The target was large ribosomal subunit protein uL30m from the green algal class Trebouxiophyceae, a component of the mitochondrial ribosome.

Target sequence, possibly one domain of the full protein: MSAEPVRKLYITLRRSFAGTRETQRKTLESLGLRYREQTVIQNNDGCTRGAISKVKHLVEVETDQAFAARKAAEAAARAAREPIRVLHPR

Starting design, a 67-residue minibinder: SRKDELVRMAEMLLAETARRTSDKKVSDFRQEFGDILEGPKSLEEAINALEYFLEDLYDFYMELISQ

The predicted pose of the binder on its target:
């Protein structure tokens, strides 16, 4: 018998906070997000989810399970193929 | 070094942008720049953050001068 609740959230700032309202900026600071493309790890609790909802348009959130799955898929793809060179738009 | 070049470019662009506008967005950019100088734990992470920062700042600057 086991249950594996989501305990950690991986939160990435996808857009710069420049020009956002002060309350949104303080919310990002409370999450530990300070610059674009920074990823932080936070507990999956009500306070964290409430903060995320206030800045939902600026961040991307992954569960620890989703993050681990994505990293495993990236590693498997790298191992199964030649190293991925940068895939440029165009 | 590449990091030093990006830092210099960011400083110059921030100064030029601040000269052209009093928009609070410039102070937000300055805050983010300061955090990029202190936050990343590796040279590669710092360079990556600086490149995205310059992209965002340059877009704002171009919007300013294009009116």

The site lay mostly on two target loops, one running through Ser16, Phe17, Ala18, Gly19 and Thr20, the other through Arg34, Tyr35 and Arg36. Helical Glu22 and Arg25 and the strand residue Glu37 completed it. The binder faced this surface with its second and third helices and the loop between them.

All structures and effects on binding described here were computed rather than measured, with each outcome reflecting how a structure prediction model rated the interface. Each step made substitutions in the best design so far, called the reference, and was compared with it.

## Step 1: Gly39Arg and Glu45Tyr

Gly39Arg with Glu45Tyr decreased predicted affinity sharply. Binder Gly39, at the end of helix 2, had grazed target Tyr35, while Glu45 on helix 3 had hydrogen-bonded to it. The variant could not be placed reliably on the target. A long side chain replacing glycine may have crowded Tyr35, or the lost carboxylate may have mattered. The starting design remained the reference.

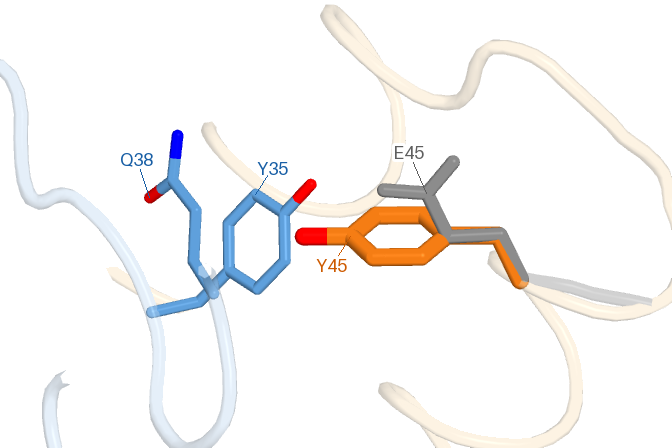
Glu45Tyr laid onto the earlier pose near target Tyr35 and Gln38, with the old side chain gray, the new one orange and target residues blue. Here and below, any dashes link polar atoms that lie close in one sampled model; some don't hold up in repeat predictions, and the text doesn't count them.

## Step 2: Gln31Met and Asp35His

The variant with Gln31Met and Asp35His, both on helix 2, was superior by the score and became the reference. Gln31 had only brushed target Phe17 and Arg25, whereas methionine packed against both. Its flexible, nonpolar side chain plausibly suited the aromatic ring and the aliphatic stem of the arginine. His35 lay against target Arg34, as aspartate had. This step alone could not divide the credit.

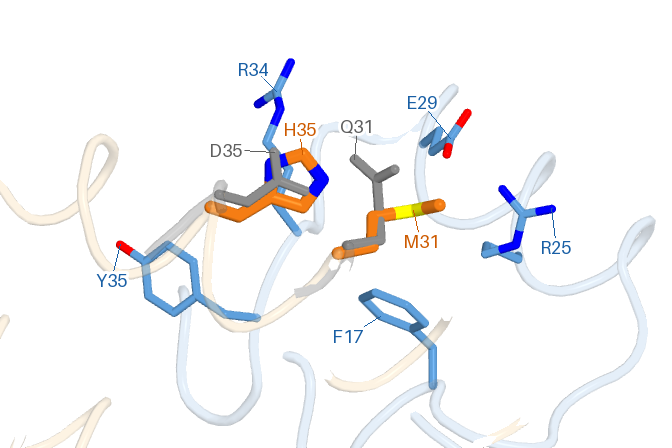
Gln31Met and Asp35His with target Phe17, Arg25, Glu29, Arg34 and Tyr35.

## Step 3: Glu32Lys and Gly39Tyr

Combining Glu32Lys with Gly39Tyr caused a large decrease in predicted affinity, and neither was kept. Glu32 on helix 2 had spanned both target loops, hydrogen-bonding to Ser16 and the Arg36 backbone while resting against Phe17 and Tyr35. No dependable pose emerged for the variant. A lysine side chain cannot accept hydrogen bonds as a carboxylate does, although added bulk at binder position 39 could also have contributed.

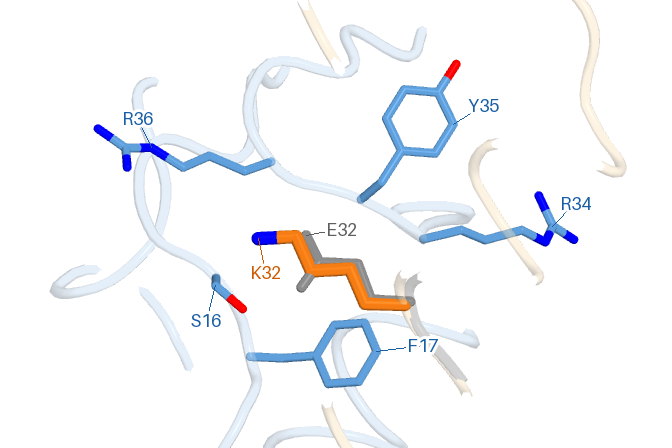
Glu32Lys laid onto the earlier pose among target Ser16, Phe17, Tyr35 and Arg36.

## Step 4: His35Phe and Tyr52Asn

His35Phe with Tyr52Asn left predicted affinity essentially unchanged, so the reference stood. Phe35 kept the contact with target Arg34 and also reached Phe17. On helix 3, Tyr52 had lain against target Arg36 and Glu37; asparagine gave up Glu37 but stayed against Arg36 and formed a backbone hydrogen bond with it. Either both changes were tolerated or their effects cancelled.

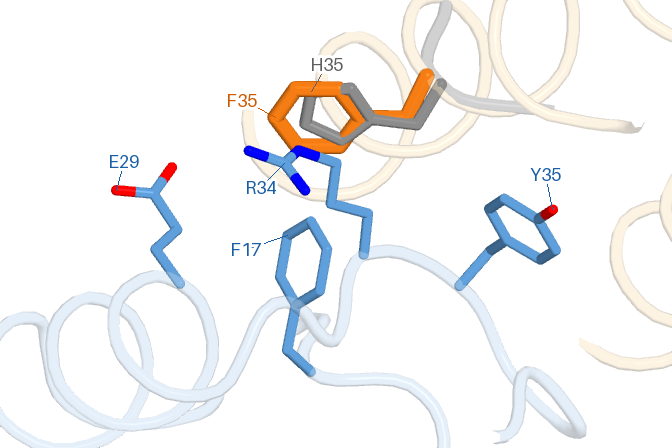
His35Phe with target Phe17, Glu29, Arg34 and Tyr35.

## Step 5: Glu45Phe

Glu45Phe was inferior by the score and was dropped. The glutamate's hydrogen bond to target Tyr35 disappeared, and phenylalanine found no lasting contact in its place. This suggested that a polar partner for the tyrosine was worth more at this helix 3 position than another aromatic ring.

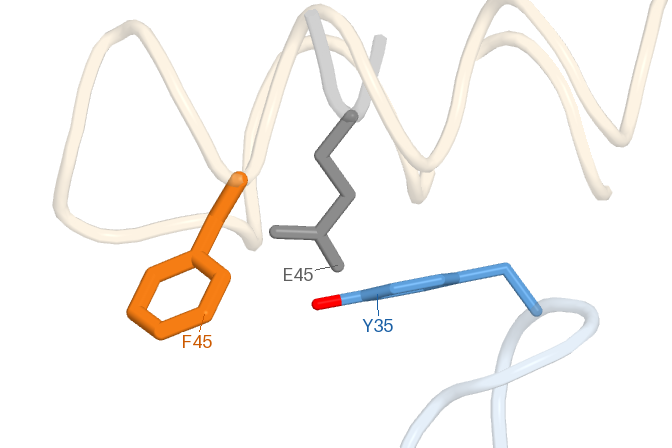
Glu45Phe beside target Tyr35.

## Step 6: Tyr52Asn

Tyr52Asn alone was level with the reference by the score and was not adopted. Asparagine again lost the contact with target Glu37 while keeping Arg36 and adding a backbone hydrogen bond to it. The ring seemed dispensable, perhaps because the new bond compensated. Read alongside step 4, this implied that His35Phe had also been roughly neutral.

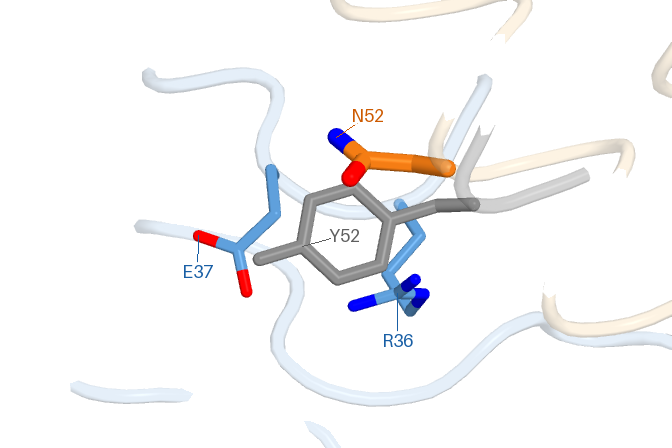
Tyr52Asn beside target Arg36 and Glu37.

## Step 7: Phe29Ile and Ala49Leu

Predicted affinity decreased with Phe29Ile and Ala49Leu, and the pair was set aside. Position 29 on helix 2 still touched target Ala18, and position 49 on helix 3 still touched Tyr35, but the binder shifted. Its Asp28 came away from target Phe17 and Ala18, its Lys25 traded contact with Gly19 for hydrogen bonds to the Phe17 and Thr20 backbones, and its Glu32 settled against Ser16. Altered side-chain shapes at one or both positions probably seated the helices less well, despite the new bonds.

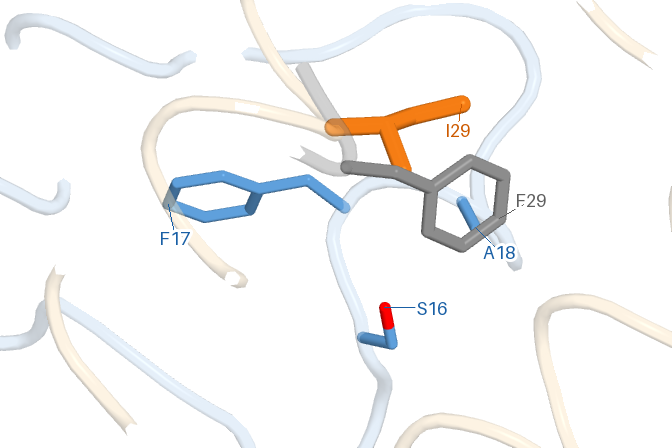
Phe29Ile with target Ser16, Phe17 and Ala18.

## Step 8: His35Met and Asn48Arg

His35Met plus Asn48Arg proved inferior by the score, leaving the reference in place. Met35 touched target Phe17 as well as Arg34, while binder Asp28 lost its own contact with Phe17. Asn48 on helix 3 had skimmed target Glu37, but arginine made no persistent contact despite its complementary charge. Either substitution could have caused the decline.

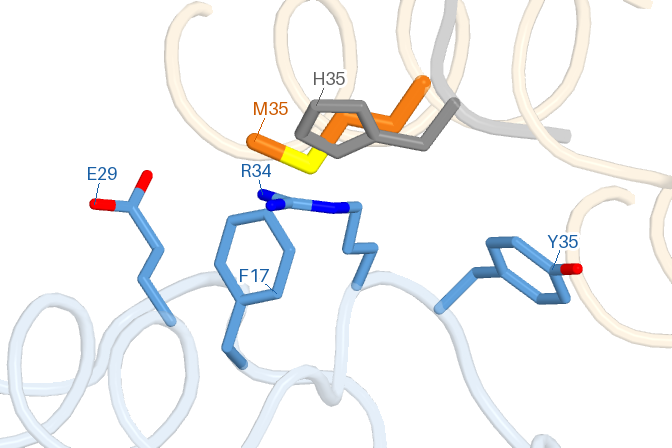
His35Met with target Phe17, Glu29, Arg34 and Tyr35.

## Step 9: Glu32Trp

On its own, Glu32Trp greatly decreased predicted affinity and was discarded. There was no reliable pose from which to read new contacts. Tryptophan is much larger than glutamate and lacks its acceptor oxygens, so it probably could neither fit between the target loops nor replace the bonds to Ser16 and the Arg36 backbone.

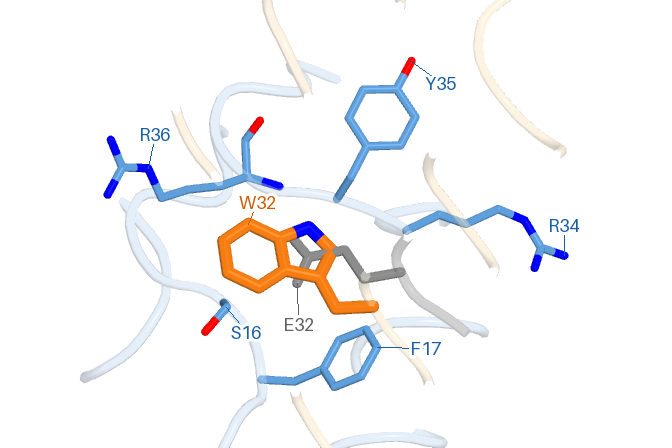
Glu32Trp with target Ser16, Phe17, Arg34, Tyr35 and Arg36.

## Step 10: Asp28Asn and Asp56Asn

The pair Asp28Asn and Asp56Asn was far inferior by the score and was not retained. Asp28 on helix 2 had rested against target Phe17 and Ala18 and hydrogen-bonded to the Gly19 backbone. Asp56 on helix 3 had formed a salt bridge with target Arg36. The variant's placement was uncertain. Because asparagine nearly preserves aspartate's shape, the likely cause was loss of charge or of an acceptor oxygen at one or both positions.

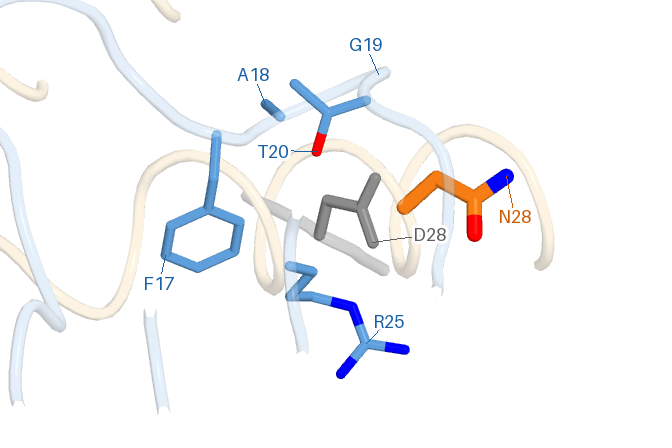
Asp28Asn laid onto the earlier pose near target Phe17, Ala18, Gly19 and Arg25.

## Step 11: Lys3Tyr and Asp23Ser

With Lys3Tyr and Asp23Ser, predicted affinity increased, and both were carried forward. Position 3 lay on binder helix 1 and position 23 in the loop before helix 2. Neither held a steady contact with the target before or after, so the contacts did not explain the gain. An effect on the binder's own fold was one possibility.

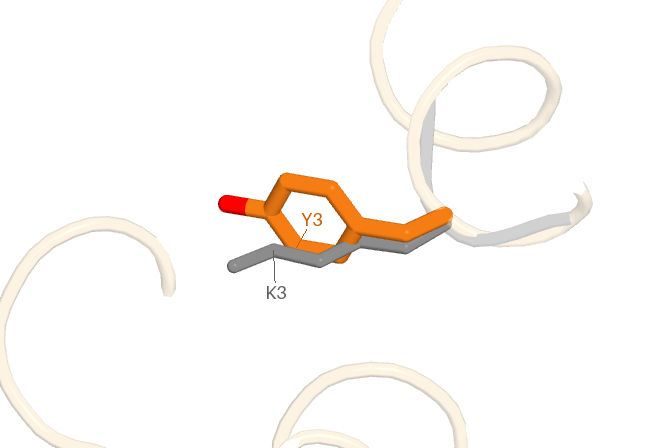
Lys3Tyr, with no target residue close enough to be drawn.

## Step 12: Gly39Leu and Tyr52Ala

Gly39Leu together with Tyr52Ala decreased predicted affinity steeply, and the reference held. The variant had no trustworthy pose. Alanine removed the ring that had met target Arg36 and Glu37, while leucine added bulk beside Tyr35. Like arginine and tyrosine before it, leucine may not have fitted where glycine ended helix 2, but each of those replacements came with a second substitution.

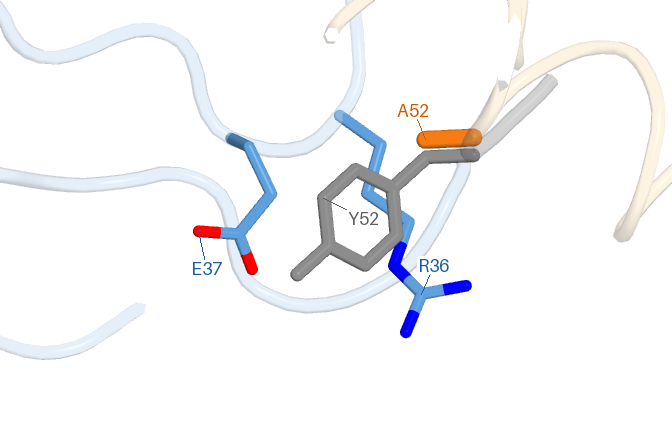
Tyr52Ala laid onto the earlier pose beside target Arg36 and Glu37.

## Step 13: Val26Phe

Val26Phe was superior by the score and entered the reference. Neither side chain at this helix 2 position made sustained contact with the target. Elsewhere, binder Lys24 gained a hydrogen bond to the target Thr20 backbone, binder Glu55 lost a salt bridge with Arg36, and binder Asp28 came near the like-charged target Glu22. The benefit appeared indirect, perhaps from the larger ring adjusting how the start of helix 2 sat.

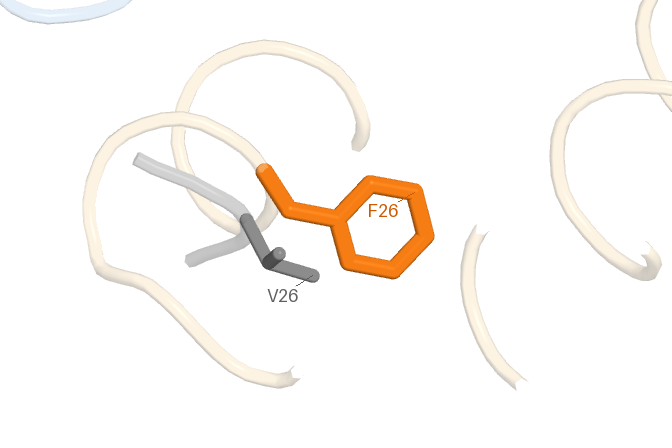
Val26Phe, with no target residue within drawing distance.

## Step 14: Met31Gln and Tyr52Asn

Met31Gln combined with Tyr52Asn decreased predicted affinity, so neither was taken up. Gln31 touched target Phe17 but lost methionine's contact with Arg25, and Asn52 behaved as before. Binder Lys24 came close to the like-charged Arg25, while binder His35 reached Phe17 and Glu55 regained its bridge to target Arg36. Since Tyr52Asn had been neutral in step 6, losing methionine was the likelier cause.

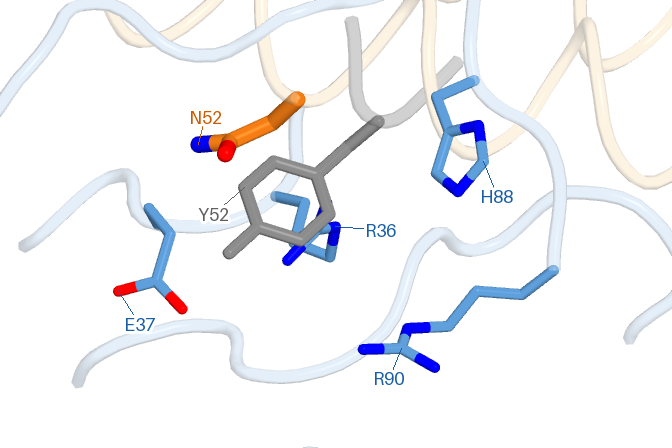
Tyr52Asn with target Arg36, Glu37, His88 and Arg90.

## Step 15: Glu32Val and Ala49Met

By the score, Glu32Val with Ala49Met was far inferior, and the reference was unchanged. No convincing bound arrangement was predicted. Short, nonpolar valine could not reproduce glutamate's hydrogen bonds across the target loops, consistent with the results for lysine and tryptophan. Methionine at position 49 may also have crowded target Tyr35.

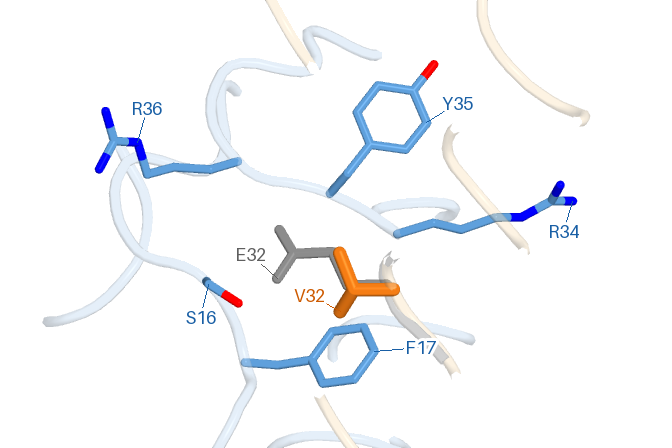
Glu32Val with target Ser16, Phe17, Arg34, Tyr35 and Arg36.

## Step 16: Asp28Leu and Tyr52Trp

Asp28Leu and Tyr52Trp produced a large decrease in predicted affinity and were left behind. Trp52 kept tyrosine's contacts with target Arg36 and Glu37. Leu28 touched target Ala18 and Arg25 but lost Phe17 and the hydrogen bond to Gly19. Binder Lys24 also lost its bonds to Thr20 and Glu22, and Lys25 left Gly19. New contacts from binder Glu32 to the Phe17 backbone and Asp56 to Ser16 did not compensate. The losses clustered around position 28, implicating leucine without isolating it.

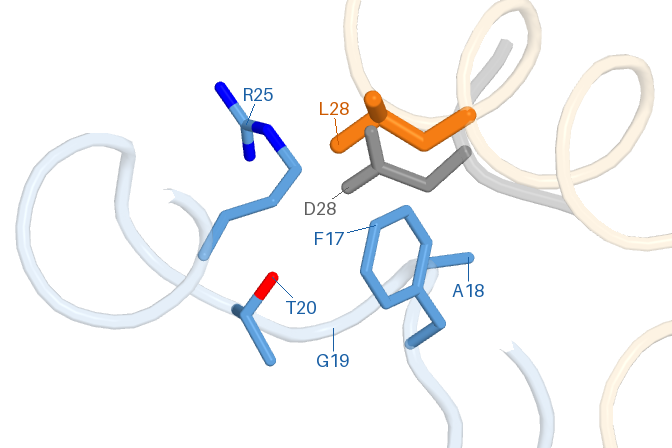
Asp28Leu with target Phe17, Ala18, Gly19, Thr20 and Arg25.

## Step 17: His35Glu

Predicted affinity decreased with His35Glu, and histidine stayed. Glutamate still lay against target Arg34 but formed no salt bridge with it, and binder Asp28 was no longer close to target Glu22. These contacts did not explain the loss. Together with the earlier gain when aspartate was replaced, it suggested that an acid suited this position poorly, even beside an arginine.

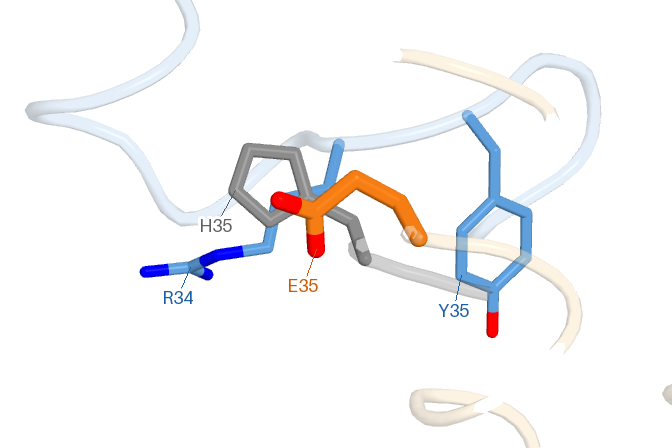
His35Glu beside target Arg34 and Tyr35.

## Step 18: Tyr52Asn

Applied to the current reference, Tyr52Asn made no appreciable difference to predicted affinity, and tyrosine was retained. Asparagine lost target Glu37 but held Arg36 through packing, a backbone hydrogen bond and a further hydrogen bond. Binder Lys24 and His35 gained packing against target Glu22 and Phe17 respectively, and Glu55 bridged to Arg36 again. Extra contacts thus brought no net gain, and the result pointed more firmly to Met31Gln as the cost in step 14.

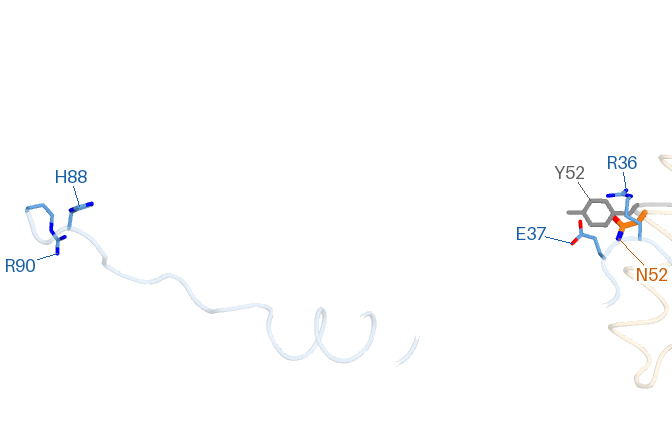
Tyr52Asn near target Arg36, Glu37, His88 and Arg90.

## The best design and what the predictions favored

The best design was the reference from step 13, carrying Lys3Tyr, Asp23Ser, Val26Phe, Gln31Met and Asp35His. It was far superior to the starting design by the score, and its interface was predicted with confidence.

Final sequence: SRYDELVRMAEMLLAETARRTSSKKFSDFRMEFGHILEGPKSLEEAINALEYFLEDLYDFYMELISQ

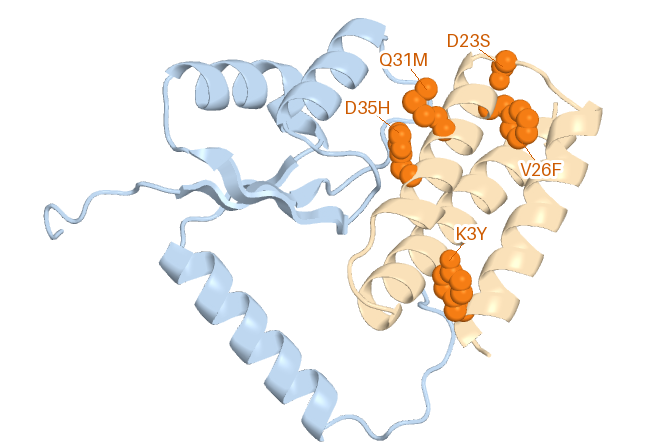
The final complex, with the target pale blue, the binder pale orange and side chains that differ from the start as orange spheres.

The predictions favored a binder that presented carboxylates to both target loops. The clearest case was Glu32, bonded to target Ser16 and the Arg36 backbone. Glu45 supplied a polar partner for target Tyr35. Asp28 at the target Gly19 backbone and Asp56 at Arg36 also appeared important, though they were changed only in paired substitutions.

Around these acids, the predictions preferred nonpolar methionine at binder position 31, against target Phe17 and Arg25, and histidine or phenylalanine at 35, against Arg34. Position 52 accepted tyrosine or asparagine. Away from direct contact, Phe26 and the pair Tyr3 and Ser23 increased predicted affinity.

The predictions argued against replacing the interface carboxylates or putting an acid at position 35. More tentatively, because the evidence came from pairs, they favored keeping Phe29 against target Ala18 and avoiding bulk at binder Gly39 and Ala49, where small residues seemed to leave room for target Tyr35.